# Fitting a nanobody to an ArnR1-like winged helix-turn-helix protein

A proline sits in one of the target's helices, its compact ring exposed beside a patch of leucines and methionines. The target is an ArnR1-like winged helix-turn-helix domain-containing protein from Parvarchaeum, and the binder facing it is a nanobody.

Target sequence: MGFADSKKSINKLFLRDKPFLLLRTINESTQPVYATLLSKKIDCSYAYIVKLIKIMNKMDLIDFEVRDRKKIINLTQKGKKIFKILYELEH

Starting nanobody: QVQLVESGGGLVQPGGRLRLSCAASGFLFAFFNFQWYRQSPGTERELVAAITAFGEETDYGDSVKGRFTISRDNAKTTVYLEMNSLKPEDTATYYCSAALISREYWGRGTQVTVSS

Predicted complex (target, then binder):
């Protein structure tokens, strides 16, 4: 497995922009978001999703609501603001 | 605008070590993927090391694996390249590159010379 190609890095790095995809998935979901949903939608391991969630929570981009011993993941106001900025980079 | 400034280059003897820094100015540092490239005159630019946003994955060129380590410090908005066991063939200008979604930024580079 090689490095990201510098000439094609924008497209490949978008696919590797998993933190952005995570925020977008939470923002666009019409149902409660759990780590298992994020793992499936972003096509990555559960362990990786848990790591991203912990970092984003530490940065106050997401927070948790506990229901039936499971954590529902929501965007904070800061998370929504950051997502909007990131979304505009795409266009 | 994101600006990238590399530093830490210099002249070092074979077997020595150096630490390069890439200081980033701008918004959303944690979301950027960063790479180090190097280039000698008359050669193509070579990808040396890469680190993804939030630091979850790193990758290295075959010629530097086991000798170089890329890392990042989100609080200091700085990316590092620790270079150990330096060889004459590591002599090059080293460039920091940052990418997020459709945006890509490059520094001006820092010179590393490995010579007796």

All structures and outcomes here are computed predictions, plausible but never checked by experiment. Residues are numbered sequentially along each chain, without an antibody numbering scheme. Each variant is built from, and compared with, the best design so far, called the template.

## 1. Phe54Asn

Phe54Asn, in the binder's CDR2 loop, is predicted to be severely damaging. The phenylalanine lies against the target's Pro19, Leu52, Ile55, Met56 and Met59, whereas the asparagine variant cannot be placed on the target with any confidence. A small polar amide is probably a poor partner for this greasy pocket. The starting design remains the template.

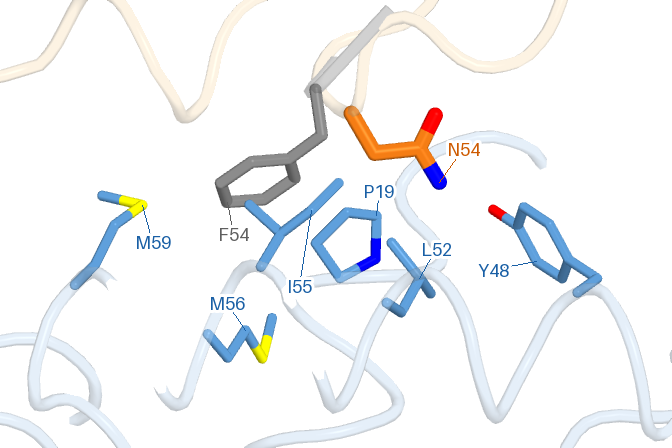
Phe54Asn laid onto the earlier design's pose, with the old side chain in gray, the new one in orange and target residues, including Pro19, Leu52 and Met56, in blue. The close-ups each come from a single predicted structure, whose polar contacts are dashed; the text follows the consensus of the predictions, so the two can differ.

## 2. Gly55Val

With Gly55Val, the nanobody is expected to be a stronger binder. Glycine makes no steady contact from this CDR2 position, but valine reaches the target's Tyr48, Lys51 and Leu52, and covering their nonpolar surfaces likely explains the gain. The pose also shifts, letting binder Asn33 hydrogen-bond to the backbone of target Arg16. This variant becomes the template.

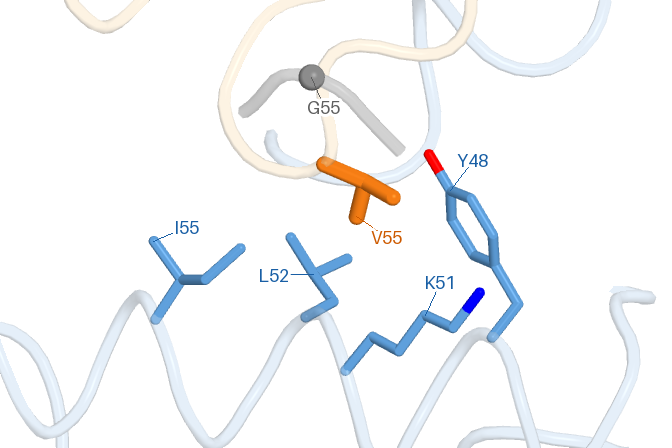
Gly55Val beside the target's Tyr48, Lys51, Leu52 and Ile55.

## 3. Ile101Val and Arg103Gly

Two CDR3 changes, Ile101Val and Arg103Gly, are together predicted to be damaging. Valine still meets the target's Phe20 and Glu90 but loses Leu86. Glycine gives up both the arginine's packing against target Leu89 and its hydrogen bond to that residue's backbone. Either loss could matter, and neither change is kept.

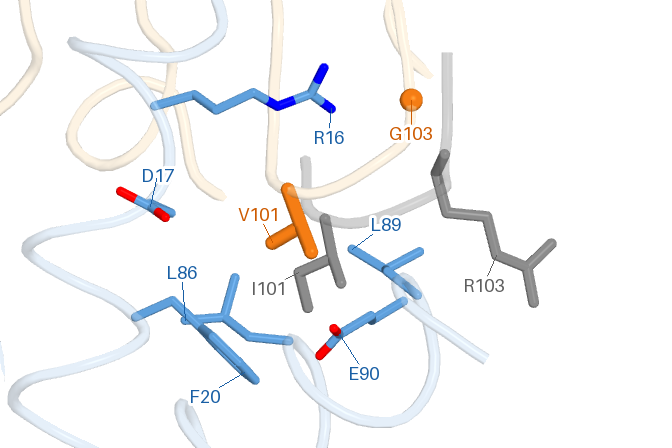
Ile101Val and Arg103Gly near the target's Phe20, Leu86, Leu89 and Glu90.

## 4. Asn33Glu

In CDR1, Asn33Glu is predicted to be tolerated, with no clear gain. Asparagine hydrogen-bonds to the backbone of target Arg16. In a shifted pose, glutamate forms a salt bridge with that arginine and bonds to the backbone of target Asp17, but also approaches the aspartate's negative charge. Attraction and repulsion may cancel. The template keeps Asn33.

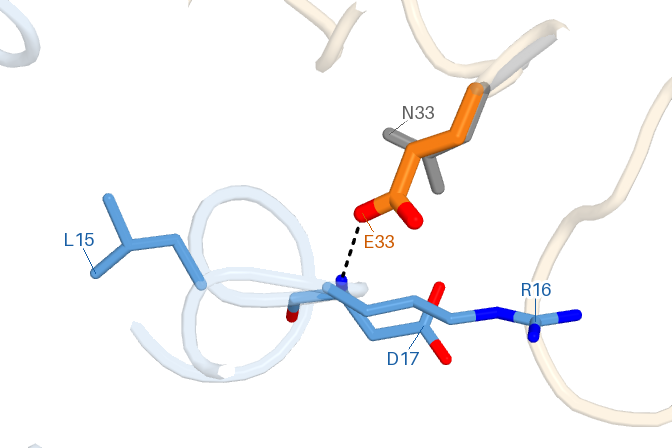
Asn33Glu with the target's Leu15, Arg16 and Asp17.

## 5. Ala30Gly and Phe54Trp

Combining Ala30Gly with Phe54Trp is expected to give a weaker binder. Glycine removes a faint CDR1 contact with target Met59, while tryptophan touches the same six target residues as phenylalanine. A backbone hydrogen bond from binder Thr58 to target Lys12 also disappears. The larger ring may crowd the pocket, or glycine may loosen its loop. Both changes are dropped.

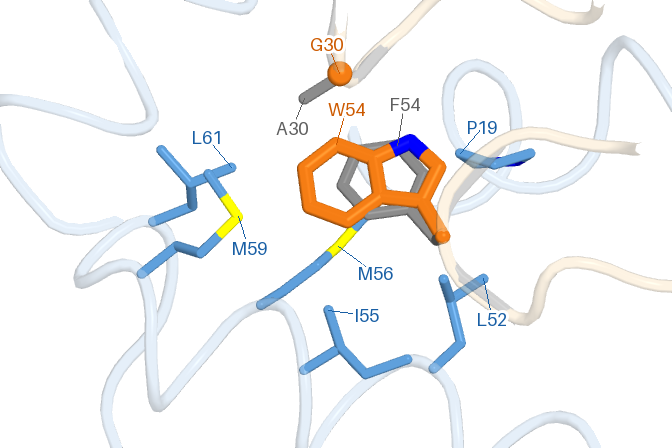
Phe54Trp and Ala30Gly with target residues including Pro19, Met56, Met59 and Leu61.

## 6. Asn33Val and Ser102Asn

Asn33Val and Ser102Asn leave predicted binding about the same. Valine rests against target Arg16 but cannot make the asparagine's hydrogen bond, which suggests that bond is dispensable here. At binder position 102, asparagine only grazes the target's Leu89 and Glu90, as serine does. The template is unchanged.

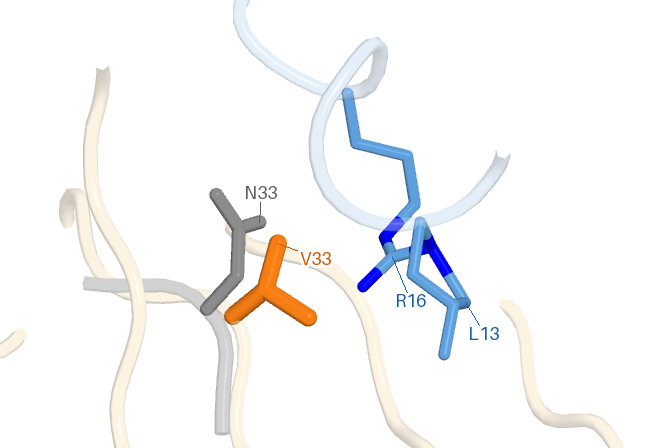
Asn33Val next to the target's Leu13 and Arg16.

## 7. Glu57Asp

Shortening a CDR2 acid through Glu57Asp is predicted to be tolerated. Glutamate forms a salt bridge with target Lys12 and touches target Leu15, while aspartate touches both without the bridge. Salt bridges open to water often contribute little, which may be the case here. With nothing gained, Glu57 stays.

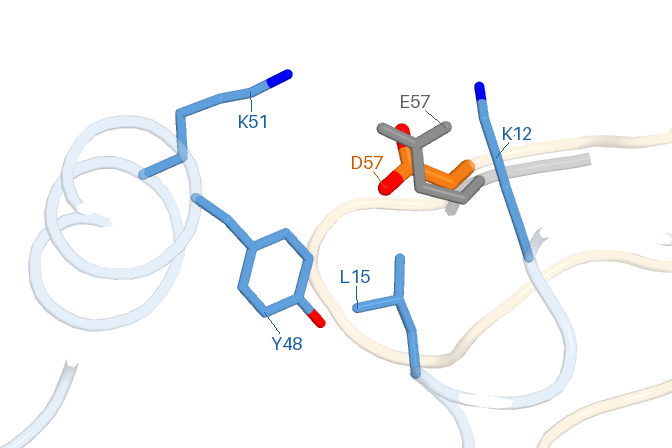
Glu57Asp among the target's Lys12, Leu15, Tyr48 and Lys51.

## 8. Phe32Thr and Phe54Leu

The pair Phe32Thr and Phe54Leu is predicted to be advantageous. Binder position 32 has no steady target contact before or after. Leucine retains all the phenylalanine's partners except target Leu61, so the pocket apparently does not need an aromatic ring.

Elsewhere, binder Gln35 gains a hydrogen bond to target Arg16, and the binder's Phe31 and Ile101 reach the target's Met59 and Leu89, respectively. These additions may account for the improvement, though neither change can be credited alone. Both enter the template.

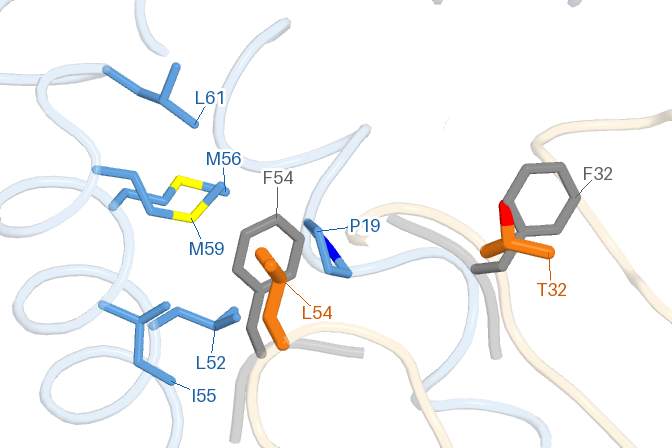
Phe54Leu and Phe32Thr with target residues including Pro19, Leu52, Ile55 and Met59.

## 9. Leu28Val and Leu54Met

A nanobody carrying Leu28Val and Leu54Met is expected to bind about as well as the template. Valine preserves the CDR1 contact with target Leu86, and methionine meets the same five pocket residues as leucine. Both swaps conserve hydrophobic character, which fits the neutral result. Neither is carried forward.

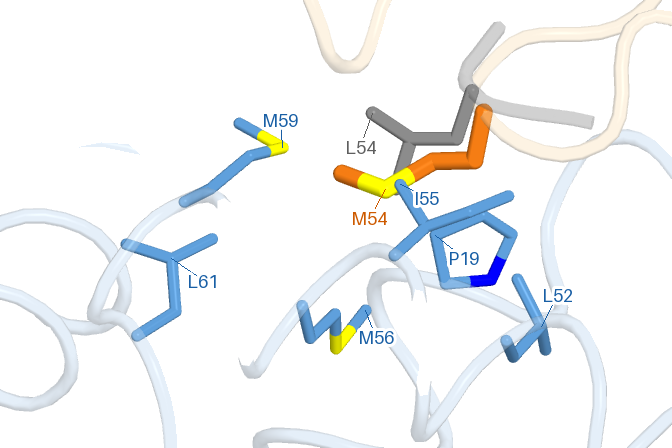
Leu54Met surrounded by the target's Pro19, Leu52, Ile55, Met56, Met59 and Leu61.

## 10. Glu56Gly and Ile101Val

Glu56Gly together with Ile101Val is expected to make a stronger binder. Neither residue at binder position 56 holds a steady contact, and valine keeps the target's Phe20, Leu86 and Glu90 while releasing Leu89. Binder Phe31 trades target Met59 for Pro19 and Met56.

The contacts at the changed positions do not explain the gain, though glycine might let CDR2 settle differently. Both changes join the template. Since valine is acceptable here, Arg103Gly becomes the likelier cause of the loss in variant 3.

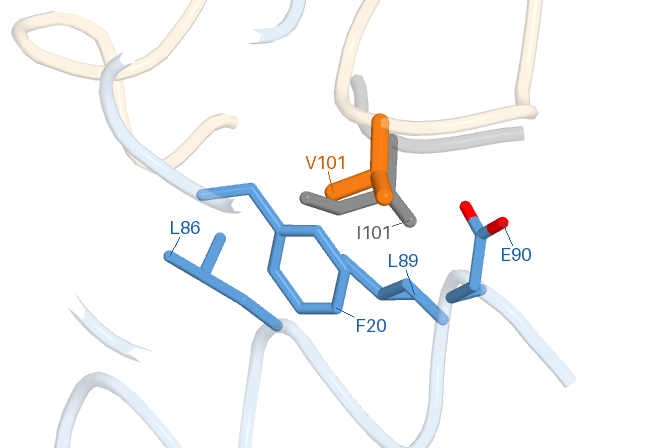
Ile101Val facing the target's Phe20, Leu86, Leu89 and Glu90.

## 11. Asn33Tyr and Val55Pro

Introducing Asn33Tyr and Val55Pro is predicted to be highly damaging. Tyrosine spreads across the target's Lys12, Leu13 and Arg16 but loses the hydrogen bond to the arginine's backbone. Proline keeps the target's Tyr48 and Lys51 while losing Leu52 and Ile55. As the pose shifts, binder Leu54 leaves target Pro19 and binder Gln35 parts from target Arg16. Tyrosine's bulk, proline's rigid backbone or both could be responsible, and the template stands.

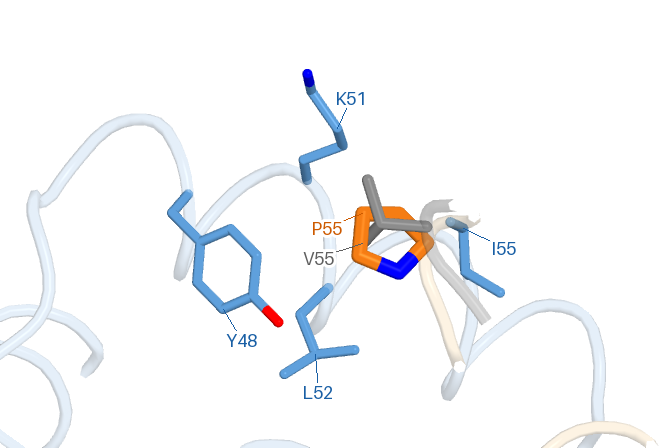
Val55Pro against the target's Tyr48, Lys51, Leu52 and Ile55.

## 12. Leu54Ile and Val101Lys

With Leu54Ile and Val101Lys, a weaker binder is expected. Isoleucine touches the same pocket residues as leucine. Lysine gains a salt bridge with target Glu90 and exchanges packing against target Leu86 for a hydrogen bond to its backbone, while binder Gln35 loses its bond to target Arg16. The new polar contacts may not repay the cost of placing a charge beside target Phe20, or isoleucine's branching may fit less well. Neither change is adopted.

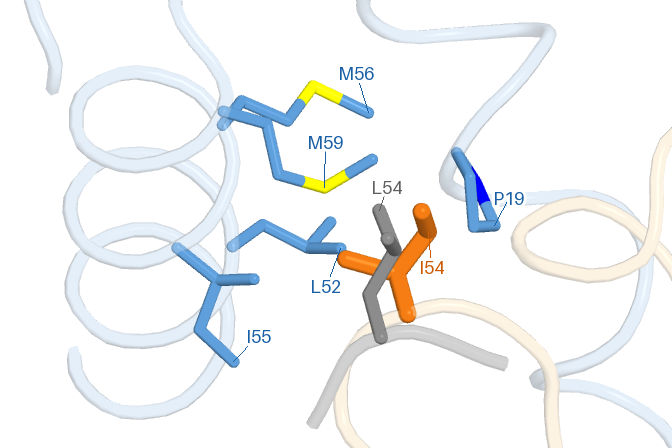
Leu54Ile amid the target's Pro19, Leu52, Ile55, Met56 and Met59.

## 13. Asp59Glu and Val101Tyr

The variant with Asp59Glu and Val101Tyr is expected to be a much weaker binder. Glutamate preserves the aspartate's hydrogen bonds to the target backbone at Asn11 and Lys12. Tyrosine keeps the target's Phe20 and Glu90 but loses Leu86, and the binder's framework residue Leu47 comes away from target Leu13. These modest differences do not fully explain so large a drop, though tyrosine may be too bulky for its spot. The template stays as it is.

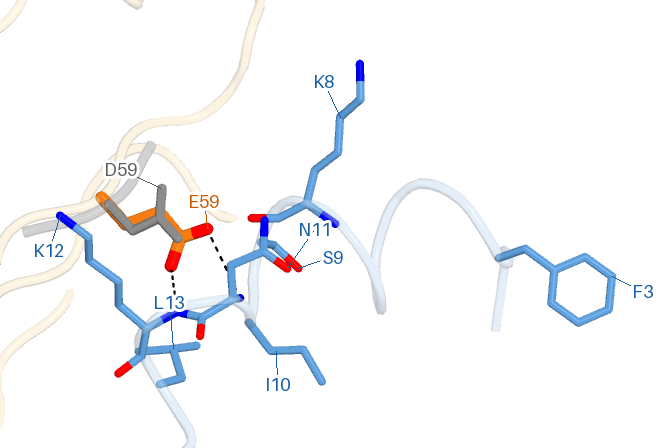
Asp59Glu along the target stretch that includes Ile10, Asn11 and Lys12.

## 14. Thr52His and Ser102Asn

Pairing Thr52His with Ser102Asn is predicted to be damaging. Histidine presses on the target's Leu15 and Arg16, which threonine only brushes. Binder Ser102 by now makes two hydrogen bonds with target Glu90, and asparagine keeps just the one to its backbone. The pose shifts, separating the binder's Gln35 and Leu47 from the target's Arg16 and Leu13. Histidine may act as a wedge, but the lost CDR3 bond could also count. Both changes are discarded.

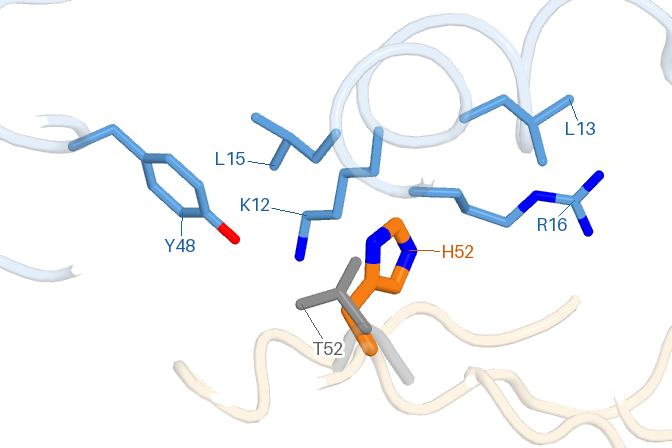
Thr52His near the target's Lys12, Leu13, Leu15, Arg16 and Tyr48.

## 15. Arg103Asp

The charge reversal Arg103Asp is expected to yield a weaker binder. Arginine lies against target Leu89 and donates a hydrogen bond to its backbone, whereas aspartate bonds to target His91 instead. The pose shifts, and binder Phe31 loses the target's Pro19, Leu23 and Met56. A new salt bridge between binder Glu46 and target Lys7 apparently does not compensate. As in variant 3, arginine's reach and donor groups seem useful, and the template retains it.

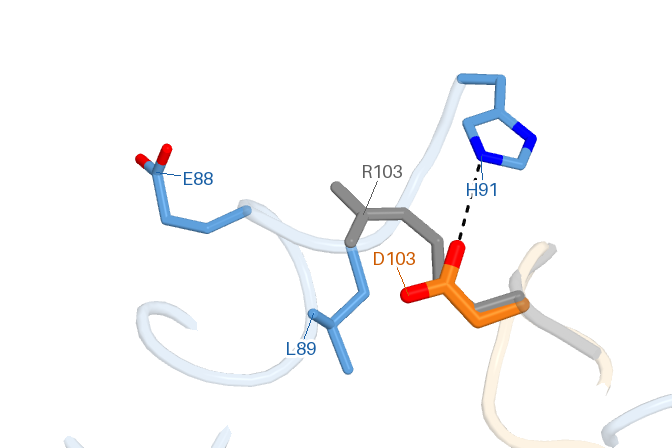
Arg103Asp beside the target's Glu88, Leu89 and His91.

## 16. Phe31Met and Ser102Asp

Together, Phe31Met and Ser102Asp are predicted to be severely damaging. Phenylalanine nestles among the target's Pro19, Leu23, Met56, Leu61, Ile82 and Leu86, a cluster that methionine only skims. Aspartate replaces serine's hydrogen bonds to target Glu90 with a like charge close by. Lost packing and repulsion are both plausible causes, and neither change is kept.

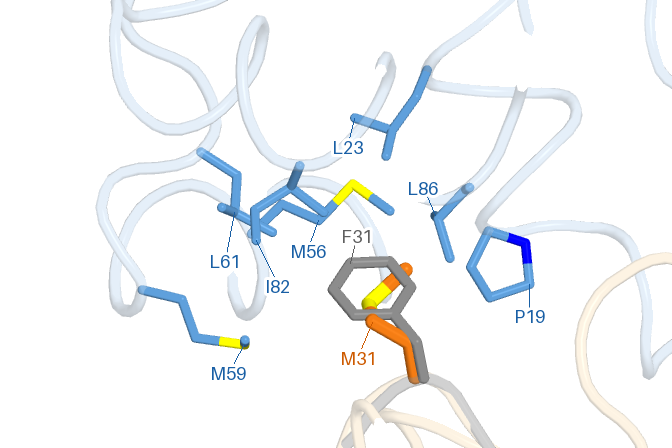
Phe31Met with target residues including Pro19, Leu23, Leu61 and Leu86.

## What this target wants from a binder

The best design is variant 10, which carries Phe32Thr, Phe54Leu, Gly55Val, Glu56Gly and Ile101Val. It is expected to be a much stronger binder than the starting nanobody, and its interface is modelled with confidence.

Final nanobody: QVQLVESGGGLVQPGGRLRLSCAASGFLFAFTNFQWYRQSPGTERELVAAITALVGETDYGDSVKGRFTISRDNAKTTVYLEMNSLKPEDTATYYCSAALVSREYWGRGTQVTVSS

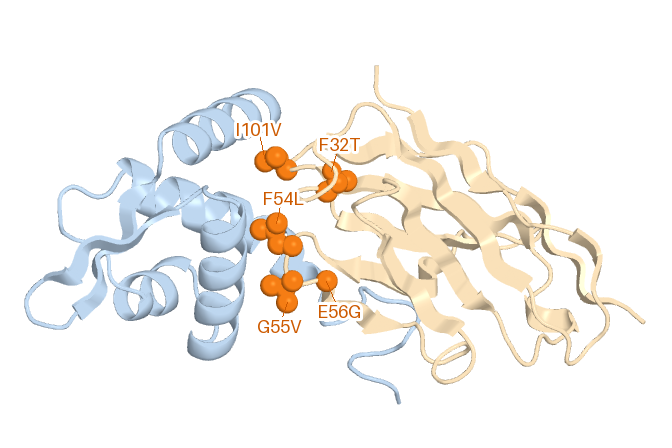
The final complex, with the target in pale blue, the binder in pale orange and side chains that differ from the start as orange spheres.

The predictions favor hydrophobic coverage around target Pro19, supplied by phenylalanine at binder position 31 and leucine or methionine at 54. Valine at binder position 55 extends that coverage to the target's Tyr48 and Leu52, and it is the only change predicted to help when made alone.

In CDR3, they favor a compact aliphatic residue at 101 against target Phe20, serine at 102 bonding to target Glu90, and arginine at 103 holding target Leu89. Elsewhere, binder Asp59 bonds to the target backbone, binder Leu47 covers the target's Ile10 and Leu13, and the binder's Asn33 and Gln35 engage target Arg16. Binder positions 28, 33 and 57 accept some substitution without predicted benefit.

The clearest changes to avoid in the binder are a small polar residue at 54 and an acid at 103. Evidence from paired changes, which is less direct, also argues against methionine at 31, bulky rings at 33 or 52, tryptophan at 54, proline at 55, lysine or tyrosine at 101, and an acid at 102. No variant that adds a salt bridge improves on its template, so the predictions favor well-fitted nonpolar side chains over extra charge pairs.